Client: The target is nitroreductase NfnB from Pseudomonadota, possibly one domain of the full protein, and the binder is a 64-residue minibinder.
Target sequence: MKVSEALDTRITCRAYTDQPVEAEKINRILQSAARSPSGGNLQPWHVWAIGGEKLAEFRSIVQSKIVDNPFGDGATEYDIYPKELSEPYKARRAKCGEDMYASINVAREDKAERQKHFNRNFDLFGAPAAMFFAIDRQMGLGQWSDLGMYIQSIMLMAREEGLHTAPQEAWALWYKTIGEFLAIPDNLMFFCGMGIGYMDENAPINTLRTDRADFNEYAHIEGF
Starting binder sequence: SREELLEAALRFYIQIAHFYSGFIGYDQDEIAELYYDYLSERYGMDPETIDEILARVREWEARQ

Here is the predicted structure of the unmutated complex.
């Protein structure tokens, strides 16, 4: 698969088939993604990939806890969203949410159905495998960007392997549960989770294609 | 300290509000009610402390 095809076909996949992800594919993806650059070659990324019975155990823990803990572990270690979110980002997020619910014919006033769909985040959208990411607490903005490049490289390699992904910062609400389950060392801060699997091509939710801003809004080119 | 508790609670509220308003479509009163019930029922927090947290929430909301 060409890199452009991986970029063009990569979506946030919100419905998966039951087909298990092959361990060989997980290994190739994680090893190839480690070619991602980092400042000073610090390689600040840490990843846990789980499937099968290990993932089933994780789901069981979360599903039992979520009944009495709708907001996860009751805290986050970092701000998932800025304290004050300005335009155009505020409008972009609102449109993204409405376009997603439109793809599955869920009206804005049907909050019970929207809540049910939001809760699927904490079931990894039914993904048969998952990855969880952490970074050493000493790291700064440059290393957080390096972690993001590693995660994006995983998503592109997943496309080459015929897989799809759903990165979810919402898992930061569950950082204690995840940290205990995976035995993440205290010097590492949990960042986010990512479901991985074979896309259910028949699910309407997977027809969503989020738009992009006009080129001239984010790109400024001179001297060519 | 009490100030640290109030700031942590506000910080967490802001994150919940981004998810519930941005993706589910709850309004500010609905989110505040959910958070009140969460603090009261899950943590047994006293009403005066919850009211102080929600006062900071109102200040944050006014700047949005």
């Amino acid at each position: 698969m060409k890199v452009s095809e991986a970029l063009d076909t990569r979506i946030t996949c919100r419905a998966y088939t039951d087909q298990p992800v092959e361990a060989e594919k997980i290994n190739r993806i994680l090893q190839s993604a480690a070619r991602s650059p980092s400042g000073g070659n610090l390689q600040p990324w840490h990843v846990w990939a789980i499937g099968g019975e290990k993932l089933a155990e994780f789901r069981s823990i979360v599903q039992s806890k979520i009944v009495d803990n709708p907001f996860g572990d009751g805290a986050t270690e970092y701000d998932i969203y800025p304290k004050e979110l300005s335009e155009p980002y505020k409008a972009r997020r609102a449109k993204c949410g409405e376009d997603m619910y439109a793809s599955i014919n869920v009206a804005r006033e049907d909050k019970a159905e929207r809540q049910k769909h939001f809760n699927r985040n904490f079931d990894l959208f039914g993904a048969p495998a998952a990855m969880f990411f952490a970074i050493d607490r000493q790291m700064g903005l440059g290393q957080w960007s390096d972690l993001g490049m590693y995660i994006q490289s995983i998503m592109l390699m997943a496309r080459e392997e015929g897989l799809h992904t759903a990165p979810q910062e919402a898992w930061a609400l569950w950082y204690k549960t995840i940290g205990e389950f995976l035995a993440i060392p205290d010097n590492l801060m949990f960042f986010c989770g990512m479901g991985i699997g074979y896309m259910d091509e028949n699910a309407p939710i997977n027809t969503l294609r989020t738009d992009r801003a006009d080129f001239n809004e984010y790109a400024h080119i001179e001297g060519f | 300290s009490r100030e640290e508790l109030l700031e942590a609670a506000l910080r967490f509220y802001i994150q919940i509000a981004h998810f519930y308003s941005g993706f589910i479509g709850y309004d500010q009163d609905e989110i505040a009610e959910l958070y009140y019930d969460y603090l009261s029922e899950r943590y047994g927090m006293d009403p005066e402390t919850i009211d102080e947290i929600l006062a900071r929430v109102r200040e944050w909301e006014a700047r949005q």
How does the starting design sit?

Consultant: It is a three-helix bundle, and helix 1 makes most of the contact. Binder Phe12 and Phe19 lie against a greasy patch that includes target Phe71, Phe118, Ala170 and Leu173. Between them, the Gln15 side chain hydrogen-bonds to the backbone of target Ile80 and Tyr81. Further along, His18 and Phe23 meet target Arg93. Helix 2 adds Tyr35 and Tyr38 against Phe71, while Glu30 pairs with Lys111. Helix 3 reaches Lys83 and Glu84 through Trp60 and Arg63. Every structure and every outcome here comes from a computer model; none has been tested at the bench.

Client: The first variant combines Gln15Arg, Leu34Tyr on helix 2 and Gln64Glu at the C-terminal tail. What does it do?

Consultant: Gln15 touches target Asp79 and Ile80 besides its backbone hydrogen bonds; Leu34 and Gln64 have only marginal contacts. The variant is predicted to be very harmful, so the baseline stays. The model no longer places the binder with confidence, leaving no new contacts to read. A long, charged arginine may suit Gln15's snug site poorly, though the three substitutions are not separated.

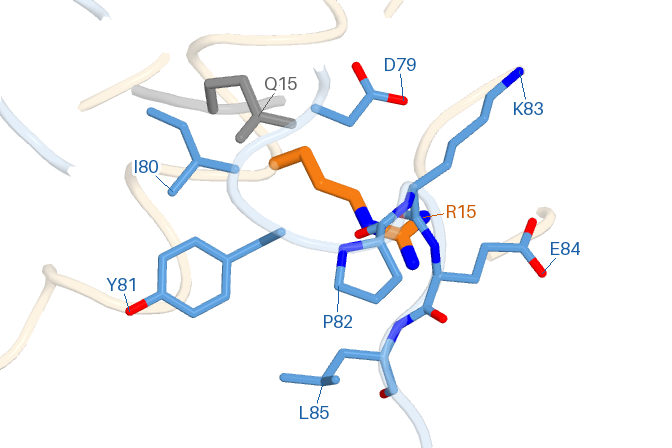
Gln15Arg laid onto the earlier design's pose, with the old side chain gray, the new one orange and target residues including Asp79, Ile80 and Tyr81 blue. Throughout, dashed lines are the polar contacts of just the one model drawn; some don't hold up in repeat predictions, and the text doesn't count them.

Client: Next, Tyr20Ala in helix 1 with Gln64His. Tyr20 rests on target Phe71 and Gln115, and Gln64 sits at the edge near Glu84. Does this help?

Consultant: No, it is a poorer predicted binder, and the baseline is unchanged. Ala20 only grazes Phe71. His64 gains a hydrogen bond to Glu84, but Arg63 loses its salt bridge with that same residue. The likely cost is the lost aromatic surface at position 20, though His64 may share the blame.

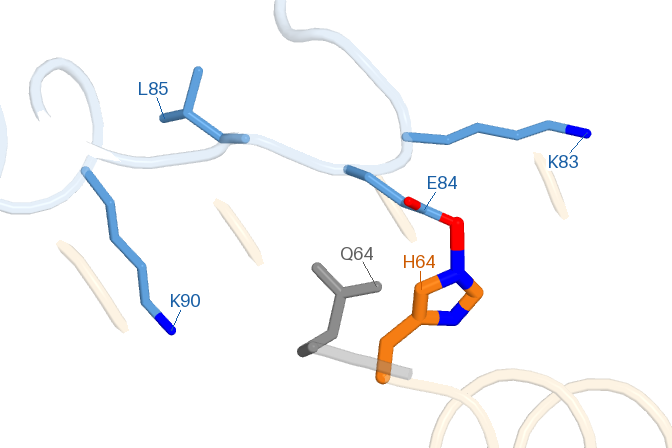
Gln64His near target Lys83, Glu84, Leu85 and Lys90.

Client: What about Arg11Phe, early in helix 1, with Gln64Gly? Arg11 forms a salt bridge with target Asp79.

Consultant: This pair is predicted to destabilize the complex, so it is not carried forward. Phe11 lies against Asp79 and Lys83, and Gly64 makes a backbone hydrogen bond to Lys90, while Trp60 loses its contact with Lys83. Perhaps a greasy ring gains little between two charged residues, but the pair leaves the cause open.

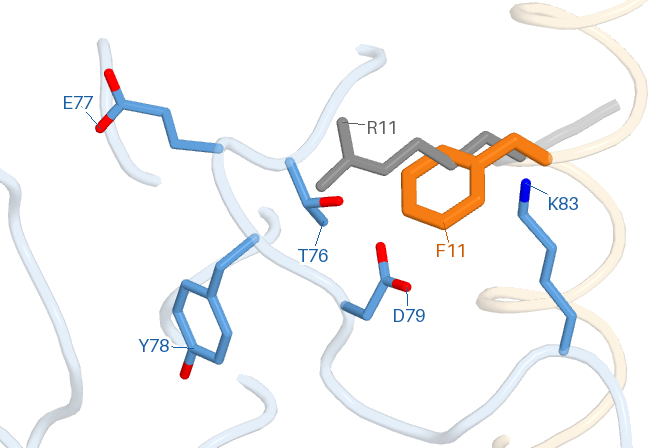
Arg11Phe near target Thr76, Asp79 and Lys83.

Client: Now Arg11Asn with its neighbor Phe12His. Arg11 still has the Asp79 salt bridge, and Phe12 covers target Phe71, Gly74, Ala75, Thr76 and Leu173. Is that a gain or a loss?

Consultant: A predicted gain, and this variant becomes the baseline. Asn11 is left with a slight contact to Lys83. The His12 side chain hydrogen-bonds to the backbone of Phe71 and still touches Phe71, Gly74 and Ala75. Histidine probably suits the spot because it is both aromatic and polar. The salt bridge is evidently dispensable in this combination, though neither substitution is tested alone.

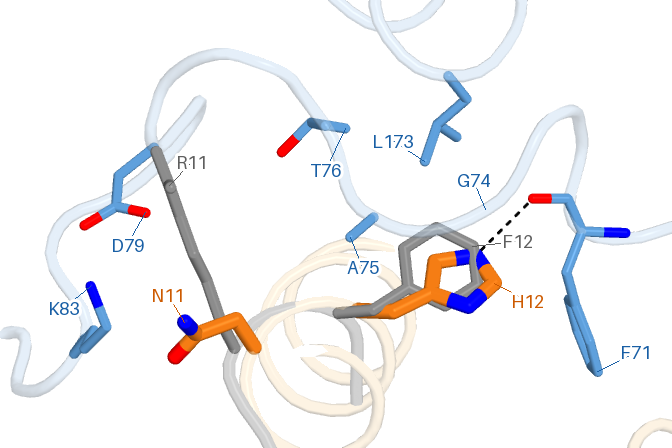
Phe12His and Arg11Asn near target Phe71, Gly74, Ala75, Asp79 and Lys83.

Client: On that baseline, take His18Lys and Phe23Thr, both in helix 1. What do the old residues do?

Consultant: His18 touches target Tyr81 and Arg93, and its side chain hydrogen-bonds to Arg93 and to the backbone of Pro82. Phe23 lies against Tyr81 and Arg93. The variant scores far below the baseline in the predictions, so the baseline holds. Lys18 keeps contact with Tyr81 and Arg93 but loses those side-chain hydrogen bonds, and Thr23 turns to Tyr101 and Phe118. Placing lysine beside Arg93 brings two positive charges together, a probable penalty, with the loss of Phe23's ring as another candidate.

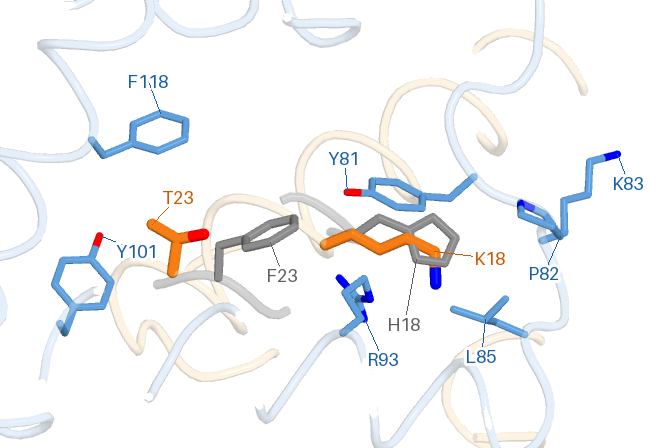
His18Lys and Phe23Thr near target Tyr81, Pro82, Arg93, Tyr101 and Phe118.

Client: Then Tyr20Phe, which removes just a hydroxyl, with Arg63Ile in helix 3. Tyr20 now also hydrogen-bonds to target Gln115, and Arg63 pairs with Glu84. Is the change tolerated?

Consultant: It is predicted to be harmful, and the baseline remains. Phe20 keeps its contact with Phe71 and Gln115 but not the hydrogen bond; Ile63 touches Glu84 without a charge to offer it. Either lost polar interaction could explain the drop.

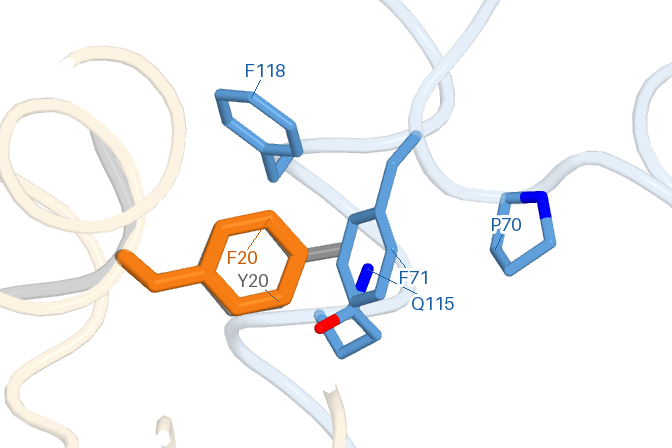
Tyr20Phe near target Phe71, Gln115 and Phe118.

Client: Phe19Tyr does the reverse, adding a hydroxyl, alongside Tyr43Leu in helix 2 and Pro47Gln in helix 3. Phe19 sits among target Ile80, Tyr81, Phe118, Ala170 and Leu173; the other two touch nothing steadily. What happens?

Consultant: Very little: the variant is predicted to be harmless, about level with the baseline, which is kept. Tyr19 holds all those contacts except Leu173, and positions 43 and 47 stay clear of the target. Presumably the retained aromatic ring does most of the work here.

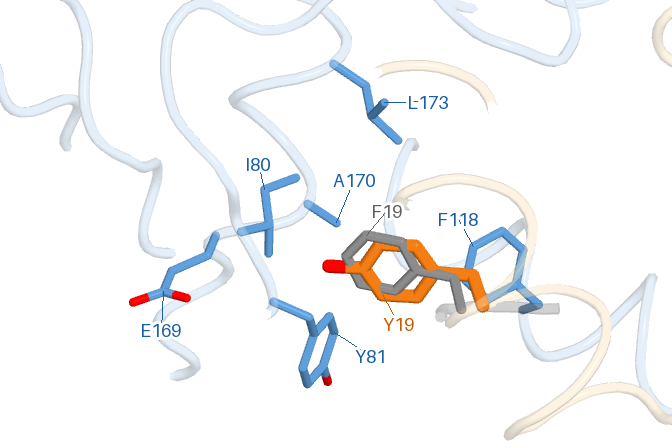
Phe19Tyr near target Ile80, Tyr81, Phe118, Ala170 and Leu173.

Client: And Phe23Asn, Tyr26Pro and Tyr38Asp together? Phe23 contacts target Tyr81 and Arg93, Tyr26 in the loop contacts Lys111 and hydrogen-bonds to Gln115, and Tyr38 rests on Phe71.

Consultant: The model expects a large loss, and the baseline stands. Asn23 touches Phe118 and hydrogen-bonds to Asn121, but no longer covers Arg93. Pro26 reaches nothing, and Asp38 still meets Phe71. Phe19 also loses several neighbors. Swapping three aromatic side chains for smaller ones likely strips away contact surface, though the shares cannot be divided.

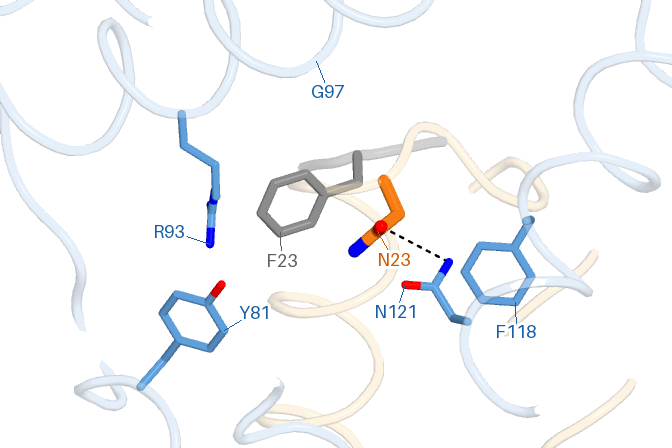
Phe23Asn near target Tyr81, Arg93, Gly97, Phe118 and Asn121.

Client: Suppose Phe19Tyr and Tyr43Leu return, this time with Ala8Ile near the start of helix 1. Ala8 has a marginal contact with target Ala75, and Phe19 and Tyr43 are as before. Does the result differ?

Consultant: It does: this is a better predicted binder and the new baseline. Ile8 settles against Ala75. Tyr19 keeps all of Phe19's contacts, and its side chain hydrogen-bonds to the backbone of Ala170. Arg42 also gains a salt bridge with target Asp68. The larger greasy side chain at position 8 is a plausible contributor, but Pro47Gln is absent too, so the comparison with the earlier trio is not clean.

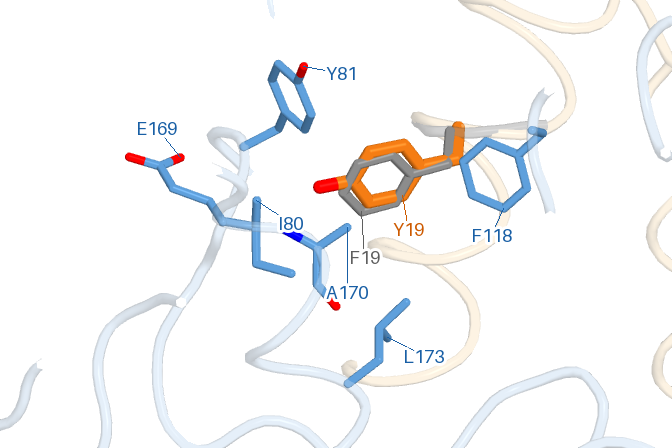
Phe19Tyr near target Ile80, Tyr81, Phe118, Glu169, Ala170 and Leu173.

Client: Next come His18Gln and Gly22Lys. His18 contacts target Tyr81 and hydrogen-bonds to Arg93 and the Pro82 backbone; Gly22 lies close to Arg93 and Ala94 with hardly any contact. Which way does this go?

Consultant: Sharply down: it is predicted to destabilize the complex strongly, leaving the baseline in place. Gln18 reproduces the listed contacts of His18, whereas Lys22 puts a positive charge near Arg93. That repulsion is the likelier problem, though glutamine's part is not isolated.

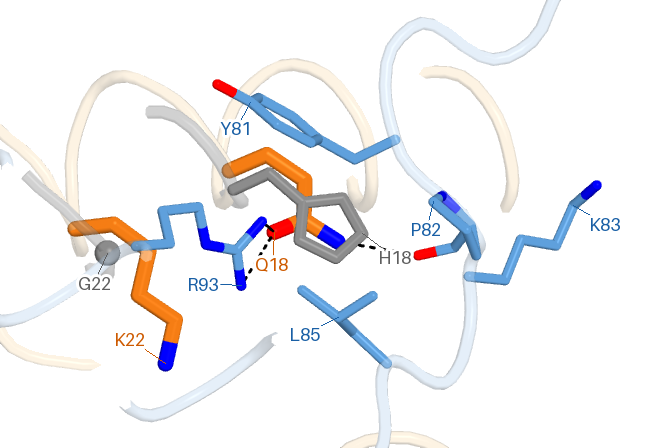
His18Gln and Gly22Lys near target Tyr81, Pro82, Lys83, Leu85 and Arg93.

Client: How about more grease: Asn11Leu and Ile14Phe? Asn11 has a faint contact with target Lys83, and Ile14 rests on the same residue.

Consultant: The pair is predicted to be very harmful, so the baseline does not move. Leu11 makes only weak contact with Thr76, Asp79 and Lys83, and Phe14 still sits on Lys83. Extra greasy surface beside charged residues may be unhelpful, but the contacts do not explain so large a drop.

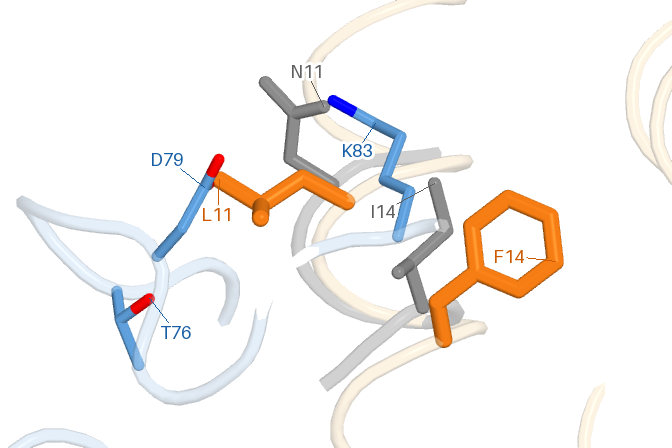
Asn11Leu and Ile14Phe near target Thr76, Asp79 and Lys83.

Client: In helix 2, Ser40Arg comes with Arg42Gln. Ser40 is away from the target, and Arg42 pairs with Asp68. Does losing that charge matter?

Consultant: Apparently not: the variant scores level with the baseline in the predictions, and the baseline is retained. Gln42 still touches Asp68 without the salt bridge, and Arg40 reaches nothing. The pairing probably adds little at this edge.

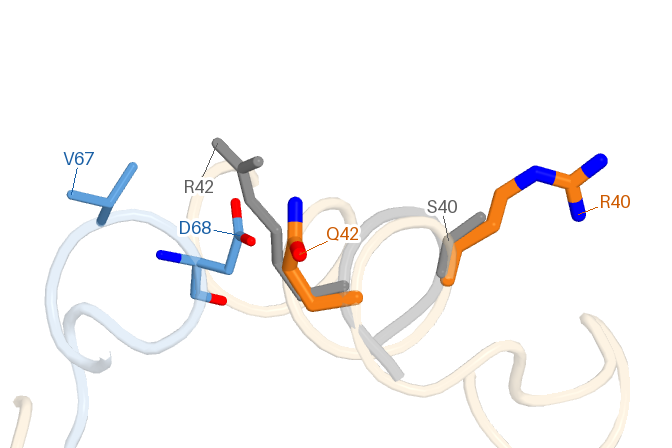
Arg42Gln and Ser40Arg near target Val67 and Asp68.

Client: Back to helix 1, with Gln15Glu and Ile16Thr, plus Tyr26Phe in the loop. Gln15 has its backbone hydrogen bonds and touches target Thr76, Asp79 and Ile80; Ile16 meets Phe71 and Leu173; Tyr26 meets Lys111. What is the verdict?

Consultant: A severe predicted loss, and the baseline stays. Again the model finds no placement it trusts, so there are no new contacts to compare. Glutamate would bring a negative charge close to Asp79, a reasonable suspect, but Ile16Thr also gives up greasy surface.

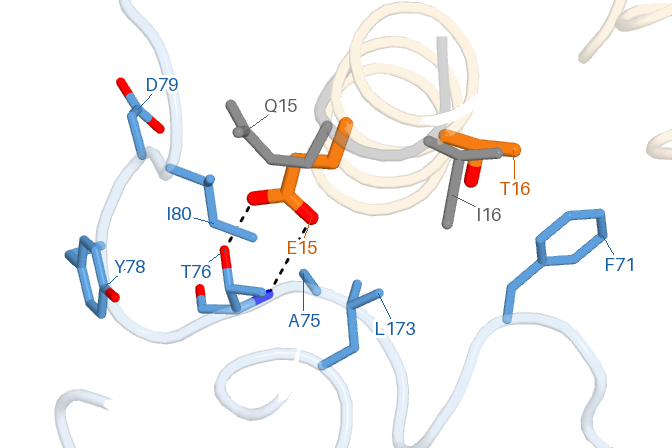
Gln15Glu and Ile16Thr near target Phe71, Thr76, Asp79, Ile80 and Leu173.

Client: Arg42Gln again, now with Asp51Asn in helix 3, which has no steady contact with the target. Arg42 still pairs with Asp68. Any change?

Consultant: None to speak of; the swap is predicted to be neutral, and the baseline is kept. Gln42 touches Asp68 as before, and Asn51 stays clear. This agrees with the idea that the salt bridge is optional.

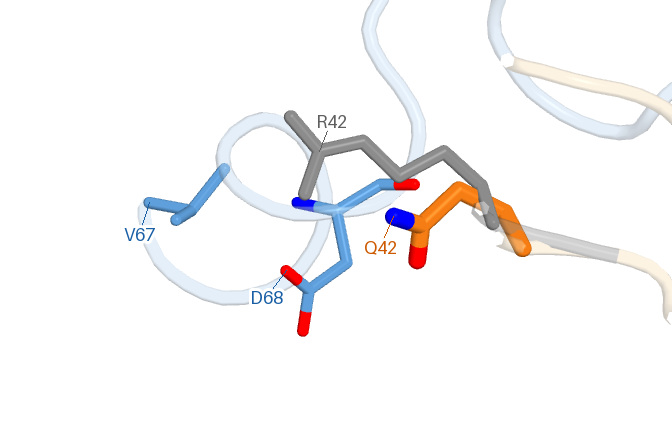
Arg42Gln near target Val67 and Asp68.

Client: Last, Gly22Ala with Arg58Glu in helix 3. Gly22 lies near target Arg93 and Ala94, and Arg58 touches nothing. Is it worth keeping?

Consultant: Yes, it is predicted to be helpful and becomes the baseline. Ala22 now rests against Arg93, as does His18, while Glu58 remains away from the target. A small, uncharged side chain plausibly fills the space without repelling the arginine, though Arg58Glu is not ruled out as a contributor.

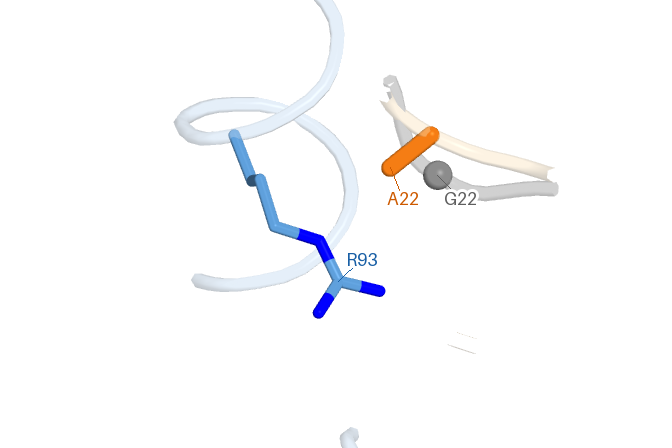
Gly22Ala near target Arg93.

Client: So which design finishes on top?

Consultant: That last variant, predicted to be far better than the start. It carries Ala8Ile, Arg11Asn, Phe12His, Phe19Tyr, Gly22Ala, Tyr43Leu and Arg58Glu.
Final binder sequence: SREELLEIALNHYIQIAHYYSAFIGYDQDEIAELYYDYLSERLGMDPETIDEILARVEEWEARQ

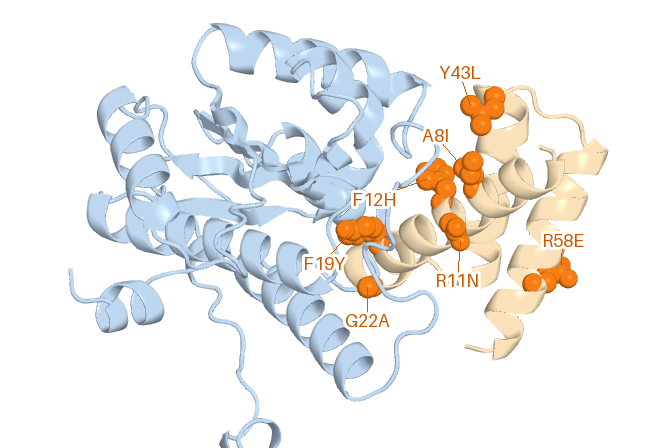
The whole final complex, with the target pale blue, the binder pale orange and the side chains that differ from the start shown as orange spheres.

Client: What does this target want from a binder?

Consultant: The predictions favor a helix 1 that mixes aromatic and polar side chains. Position 19 wants an aromatic ring among target Ile80, Phe118 and Ala170; tyrosine serves at least as well as phenylalanine. Position 20 seems to want tyrosine, for both its ring and its hydrogen bond to Gln115. Position 12 accepts histidine, which reaches the Phe71 backbone. Position 15 is best left as neutral glutamine, since both variants with a charge there fail badly, albeit in mixed company.

Near target Arg93, the predictions favor histidine at 18, phenylalanine at 23 and something small at 22; added lysines there coincide with large losses. At position 8, isoleucine looks useful against Ala75. Position 11 does better with asparagine than with greasy replacements, again only in combinations. At the edges, keeping Arg63 opposite Glu84 looks prudent, while the charge at 42 appears optional. Most of these lessons come from substitutions made together, so single changes are the natural next check.